# An antibody Fv at the surface of ARHGEF33

The target was human Rho guanine nucleotide exchange factor 33 (ARHGEF33). Its binding site was a largely helical surface of mixed hydrophobic and charged side chains, bordered by a polar loop.

Target sequence: KRQTVALELLESERKYVINISLILKIKATFQGSDGKRNSKERSLFPGSLRYLVQQHLDLLHALQERVLKWPRQGVLGDLFLKLTNDENNFLDYYVAYLRDLPECISLVHVVVLKEGDEEIKSDIYTLFFHIVQRIPEYLIHLQNVLKFTEQEHPDYYLLLVCVQRLRVFISHYTLL

Starting antibody Fv: VH: QVQLVESGGGVVQPGRSLRLSCTASGFTFSSYYMHWVRQAPAKGLEWVAAISSDGRYKYYADSVKGRFTFSRDNSQDTLYLQLNSLRPEDTAVYYCARDSFYETAYDAFDIWGQGTMVTVSS VL: AIRMTQSPSSFSASTGDRVTITCRASEGISNYVAWYQQKSGKAPKFLIYAASTLQSGVPSRFSGSGSGTDFTLTINSLQSEDFATYYCQQYYSYPYTFGQGTRVEIT

The two are predicted to dock like this:
């Protein structure tokens, strides 16, 4: 039961990380000549993007290690507590992402090339939105794990704190 | 262990076609972007093409755009590169390479195959 | 496309020597540089990414440095297995491009 929903979280994270890696590849098609000319602020893409992608990848690796070798009384809350810790700037970088996003969307709309551009624009917007939605999706996944976690389980309190942190974050920076 | 093996190279006349294959083993193929890189005899390396992990997005060097088609079959852990309208300047060893993003968060090439030789001559 | 220019084109050295290879990008590419080693008749071998981070299993005598446009690969005490051609590569923007190579030869 708990292991099943933990595997669902792992697979969701794998698909998410693979999908968002595409945004970095697309970003690479726009770097170069424009970036050189306007070196400090010439990004169609949020400045925190690479940092967030790295953090999501690190979470994926940690989930793989934990879930594929699921111990007796497996624990997930510690991974998300570490991710959302005040001393880890993860959520702060999400705030920066959300703050940058409207300008990035506007610039993509204006700058992206003509031929084939509508498909690329649509893909960029979709990927931008996937990153925005991932924090709410984590909340849903952790709530599902908590649903099958007995109060006596070592993960119960950890998950409860994680869920509370994510709820507070979403309420302040929603969202959409 | 982790391995990429190319096949399908050969000698063909200009204007003809070849299909290269690359078979992966020892890793979760469907998680990785993959690339083709070629090397003309006694020359340097040239990036040719990239494909996303699910095959949706494909990128090509200008020198091959419109002539080469990159595809993958994740159920068979295999890459394909269709080489059409071949020219003498396409003569090279063709390598498949694994994008290192899933390992390092950077898009360098961490695993390479042994290469397959394509010779285009009259 | 971003041009990567390596120097020198070839270099003669003895075991134990310190070897330095430079790579210059035609425009700023931050740290999006990788280095590869290629021995005759073989596929390239991945050495360094992010300009200075050693790939797992690469000997510590290899090091990389640089940011922006100027990058360096250093081999601090050349071993017999290090005689090869070395390539830098940018992955900052498509098309990804390689330097022309630097051949390190035995004296």

All structures and effects on binding described here came from computational prediction rather than laboratory measurement. Binder residues are marked HC (heavy chain) or LC (light chain), unmarked residues belong to the target, and numbering is sequential along each chain.

In the starting design, HC Y33, HC D99 and HC D107 gathered around the target's K25. HC F101 lay against S21, L24 and V53, while the light chain reached the loop from Q31 to S33.

## CDR-H1 beside R14 and I18

In trial 1, with HC S31F installed, the Fv was predicted to be about as good a binder as the start. The serine had only grazed R14 and I18, whereas phenylalanine rested against both. Elsewhere, HC R56 gained a salt bridge to E119 and LC Y32 lost its packing against R50. These changes brought no clear advantage, and serine stayed.

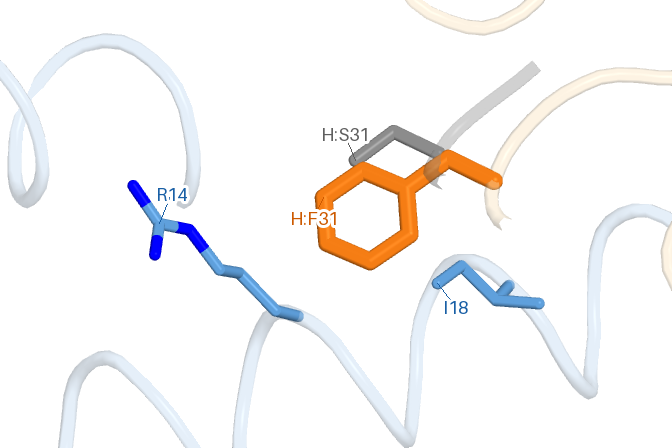
HC S31F beside R14 and I18, with the old side chain in gray, the new one in orange and target residues in blue. Each close-up shows one of several predicted models, with close polar atoms joined by dashes; some don't hold up in repeat predictions, and the text doesn't count them.

Trial 2, HC S31W, greatly strengthened predicted binding and became the running best. Tryptophan also lay against R14 and I18, and HC Y102 now hydrogen-bonded to R14 and packed against I18, although LC Y32 lost its hold on R50. Since phenylalanine had reached the same two residues without benefit, the gain may have come from the broader indole ring or from the accompanying engagement of HC Y102.

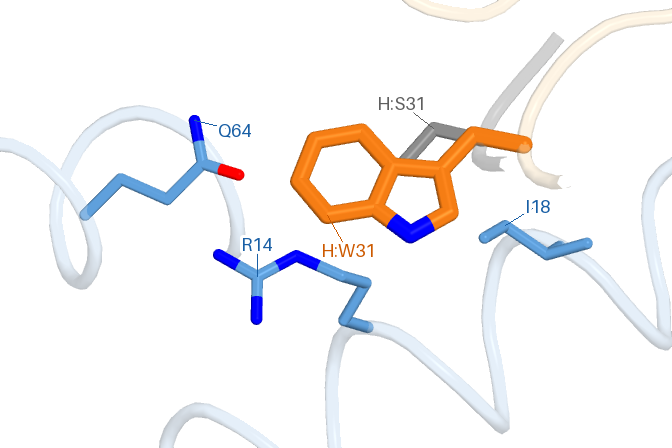
HC S31W with target residues R14, I18 and Q64.

## CDR-H3 along the helices

In trial 3, HC A105S had no appreciable effect on expected affinity and was not kept. Serine preserved alanine's backbone hydrogen bond to R50 and added side-chain bonds to R50 and Q54, while HC F101 reached V17. The new hydrogen bonds perhaps only repaid the cost of taking their polar groups away from water.

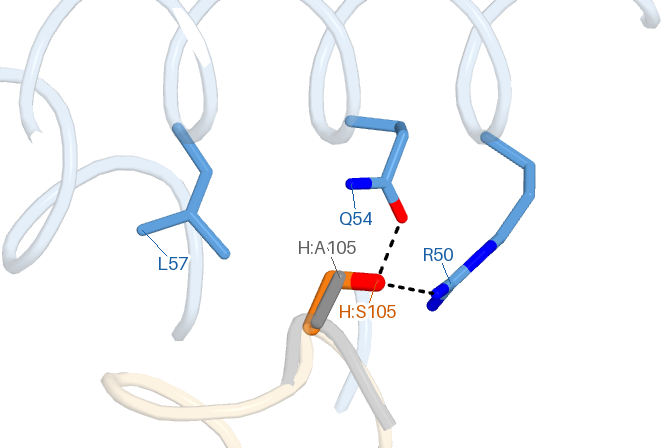
HC A105S with target residues R50, Q54 and L57.

The computed binding outcome for HC F101Q in trial 4, compared with the running best, was a large loss. Phenylalanine had sat against S21 and V53. With glutamine the complex could not be modelled reliably, leaving no new contacts to interpret. A flexible amide was presumably a poor substitute for a ring on this largely nonpolar patch, and phenylalanine was retained.

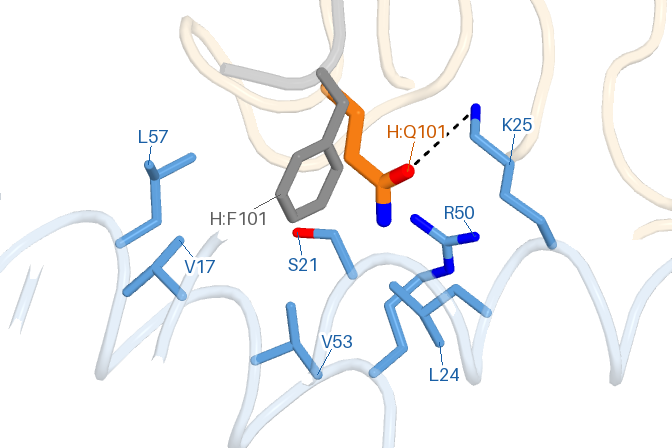
HC F101Q amid target residues V17, S21, L24, K25, R50, V53 and L57.

Against the running best, HC A105N in trial 5 probably lost on predicted binding, and it was set aside. Asparagine kept the backbone bond to R50, added a side-chain bond to it and pressed against Q54 and L57. The contacts alone did not explain a loss, though a larger polar group may have been costly to accommodate.

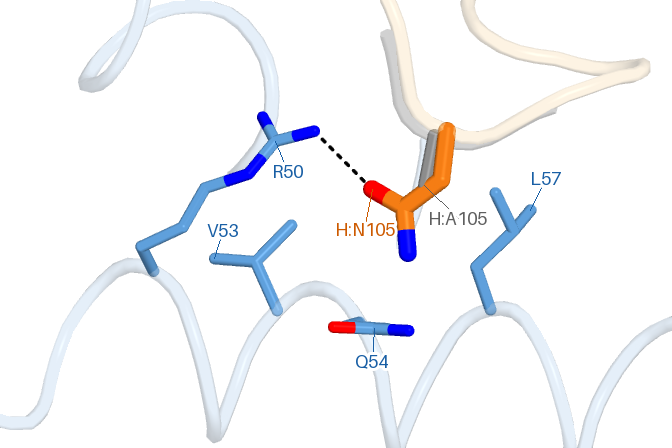
HC A105N with target residues R50, V53, Q54 and L57.

With HC A105G installed in trial 6, the Fv was predicted to be a superior binder and became the running best. Glycine made the same backbone bond to R50 as alanine. HC F101 gained contact with V17, but that had also happened with serine, to no advantage. Taken together, the variants suggested that small size or backbone freedom mattered more here than side-chain contacts.

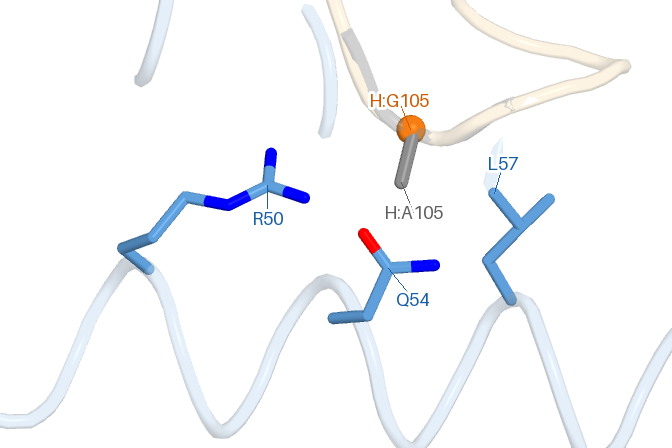
HC A105G with target residues R50, Q54 and L57.

## Around K25 and the neighbouring loop

Trial 7 combined HC Y33E, LC Y32W and LC S93R, which together weakened modelled binding and were dropped. HC E33 formed a salt bridge with K25 but gave up tyrosine's packing against L22. LC W32 settled against R50, which its predecessor had only brushed. LC R93 exchanged serine's contact with Q31 for one with G32 and brought its positive charge near K36. Charge repulsion and lost nonpolar contact were both plausible causes, but no single mutation could be blamed.

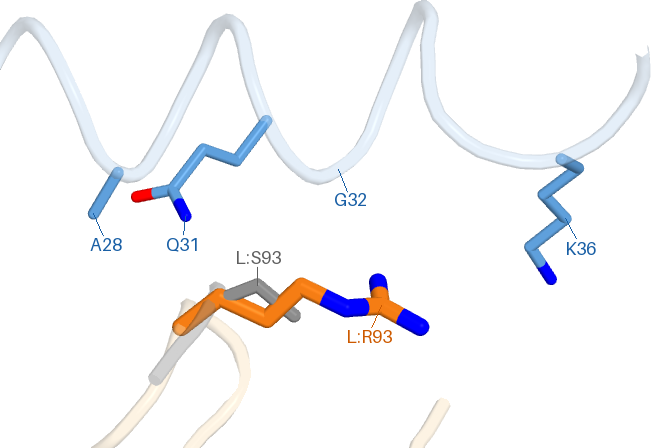
LC S93R with target residues A28, Q31, G32 and K36.

The expected effect on affinity of HC D99Q, in trial 8, was negligible. In the running best the aspartate made only marginal contact with K25. With glutamine the Fv docked differently, placing this residue at the fringe of L57 and H61. The tie therefore compared two arrangements and said little about glutamine beside K25. Aspartate stayed.

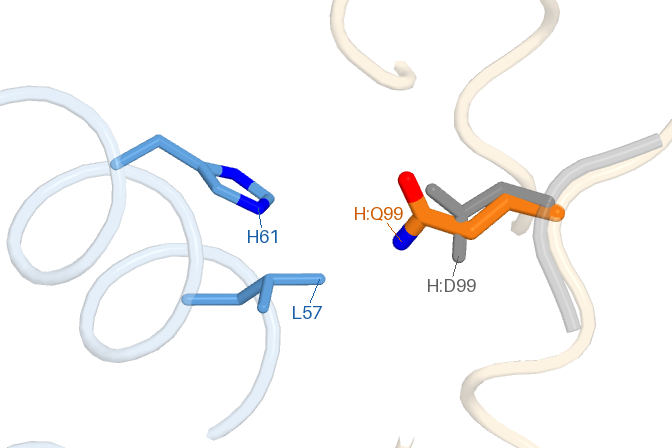
HC D99Q near L57 and H61, with the previous binder superimposed on the new pose.

For HC D99L in trial 9, the predicted binding outcome relative to the running best was a loss. The Fv again changed pose, and aspartate's slight contact with K25 gave way to an equally slight one between leucine and H61. The position may have preferred a polar side chain, although the rearrangement made that inference uncertain. Leucine was not kept.

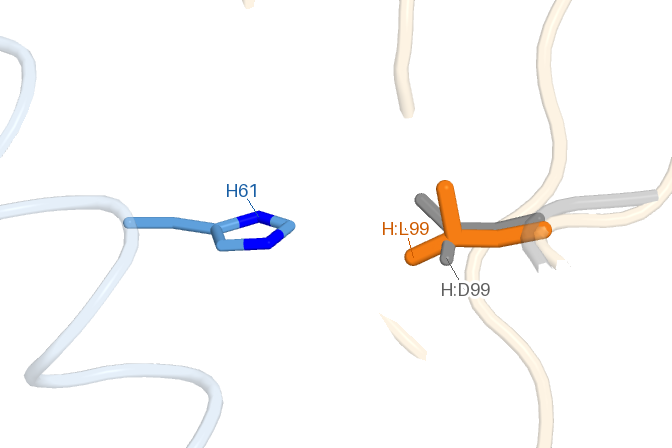
HC D99L near H61, with the previous binder superimposed on the new pose.

In trial 10, HC Y33Q with LC S93Q roughly tied the running best on computed binding, and neither was carried forward. HC Q33 lost tyrosine's contact with L22 but stayed against K25 and hydrogen-bonded to both S21 and K25. LC Q93 traded packing against Q31 for a bond to the G32 backbone. Nearby, LC E27 gained a salt bridge to K36, while LC Y92 lost its backbone bond to Q31. The exchanges appeared to balance.

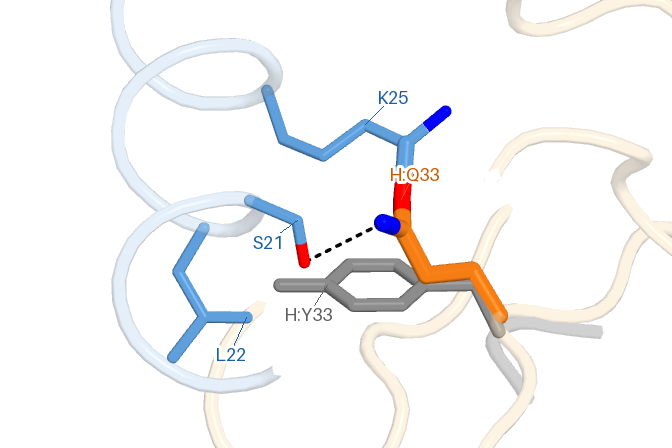
HC Y33Q with target residues S21, L22 and K25.

With HC Y33W, HC A50D and HC S53Y installed in trial 11, the Fv was predicted to bind better and became the running best. HC W33 kept the packing against L22 and K25 and added a hydrogen bond to S21. HC D50 formed a salt bridge with K25, where alanine had made no lasting contact. HC Y53 lay against I18 and N19 and hydrogen-bonded to N19, whereas serine had merely skimmed I18. LC Y96 also gained a bond to K25. Better pairing of the lysine's charge and wider aromatic coverage of the helix could both have helped, but their shares were not separated.

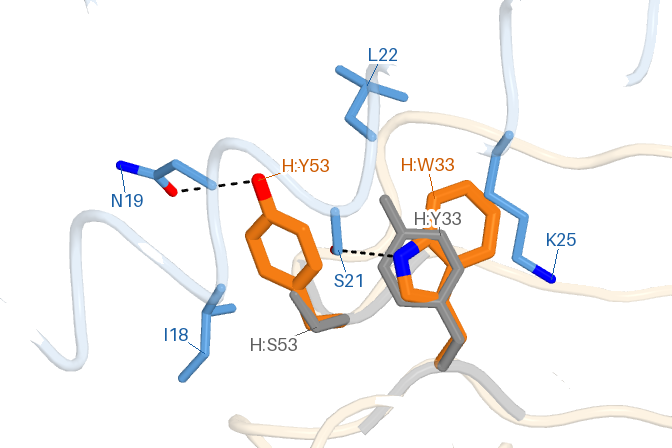
HC Y33W and HC S53Y with target residues I18, N19, S21, L22 and K25.

Trial 12, HC D99Y, weakened predicted binding and was discarded. In this running best the aspartate formed a salt bridge with K25, which tyrosine replaced with packing and a hydrogen bond. The bonds from HC W33 to S21 and HC Y102 to R14 disappeared, as did the contact of HC F101 with V17. The bulky neutral ring seemed both to sacrifice a charge pair and to unsettle its neighbours.

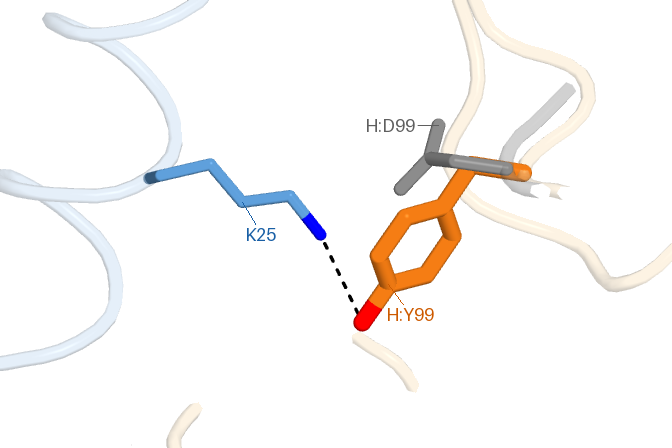
HC D99Y with target residue K25.

## The light chain at the rim

In trial 13, essentially no effect on affinity was expected from LC Y92D, so tyrosine remained. Tyrosine had packed against Q31 and bonded to it through its own backbone. Aspartate hydrogen-bonded to Q31 and formed salt bridges with R37 and R42. However, HC D62 came near the like-charged D34, and D123 lost its salt bridge with HC R56 and its packing with HC Y57. Gains on one side of the interface may have been paid for on another.

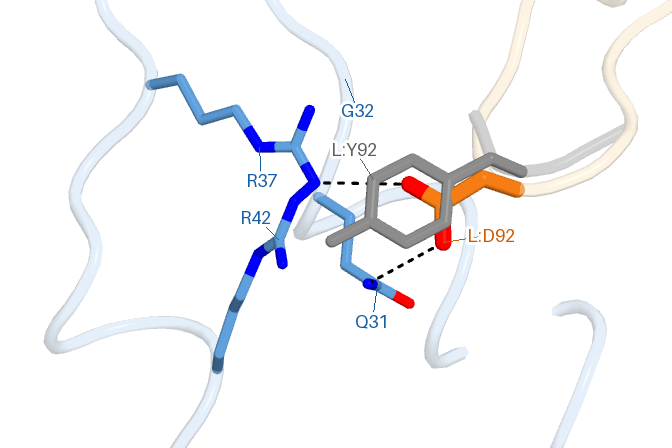
LC Y92D with target residues Q31, G32, R37 and R42.

The modelled binding outcome for HC W33Q, LC E27N and LC S93H in trial 14 was a wash, leaving the running best in place. HC Q33 hydrogen-bonded to K25 but lacked tryptophan's packing and its bond to S21, and the salt bridge from HC D99 to K25 was lost. LC N27 let go of G32 and S33. LC H93 spread across T29, F30 and Q31, bonding to the backbone of F30 where serine had bonded to that of Q31. This broader contact may have offset the losses.

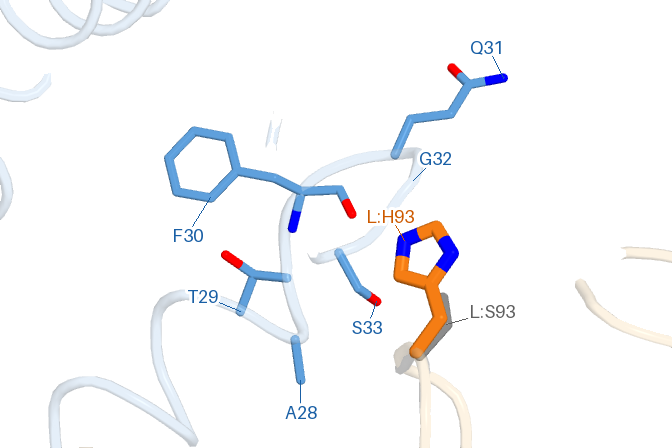
LC S93H with target residues A28, T29, F30, Q31, G32 and S33.

## The assembled interface

The best design overall was that of trial 11, predicted to bind far better than the start. It carried HC S31W, HC Y33W, HC A50D, HC S53Y and HC A105G with an unchanged light chain, and its interface was modelled with confidence.

Final sequence: VH: QVQLVESGGGVVQPGRSLRLSCTASGFTFSWYWMHWVRQAPAKGLEWVADISYDGRYKYYADSVKGRFTFSRDNSQDTLYLQLNSLRPEDTAVYYCARDSFYETGYDAFDIWGQGTMVTVSS VL: AIRMTQSPSSFSASTGDRVTITCRASEGISNYVAWYQQKSGKAPKFLIYAASTLQSGVPSRFSGSGSGTDFTLTINSLQSEDFATYYCQQYYSYPYTFGQGTRVEIT

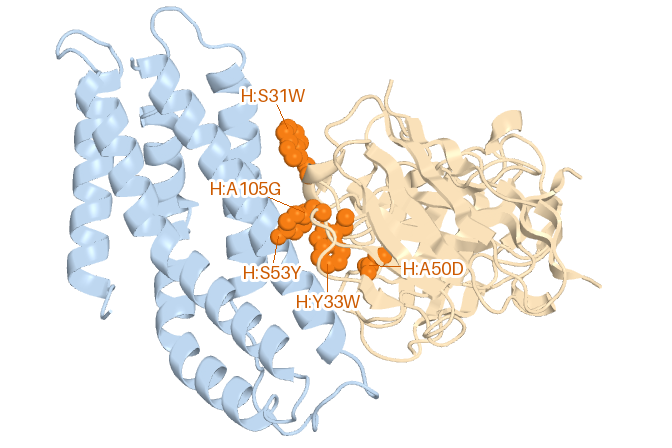
The whole final complex, with the target in pale blue, the binder in pale orange and side chains that differ from the start as orange spheres.

The predictions favored aromatic coverage of the helices, most clearly tryptophan at HC 31 over R14 and I18, and phenylalanine at HC 101 among V17, S21, L24 and V53. Beside R50 they preferred glycine at HC 105, bonding through its backbone alone. They also favored acidic and aromatic partners around K25 and along its helix, with HC D99 retained and HC W33, HC D50 and HC Y53 supported as a set. The light chain's contacts with the loop appeared more interchangeable.

The choices to avoid, by these predictions, were glutamine at HC 101, leucine or tyrosine at HC 99, probably asparagine at HC 105, and possibly a positive charge near K36. Extra hydrogen bonds and salt bridges did not by themselves ensure better predicted binding, which seemed to depend on each side chain fitting its site while leaving the other contacts intact.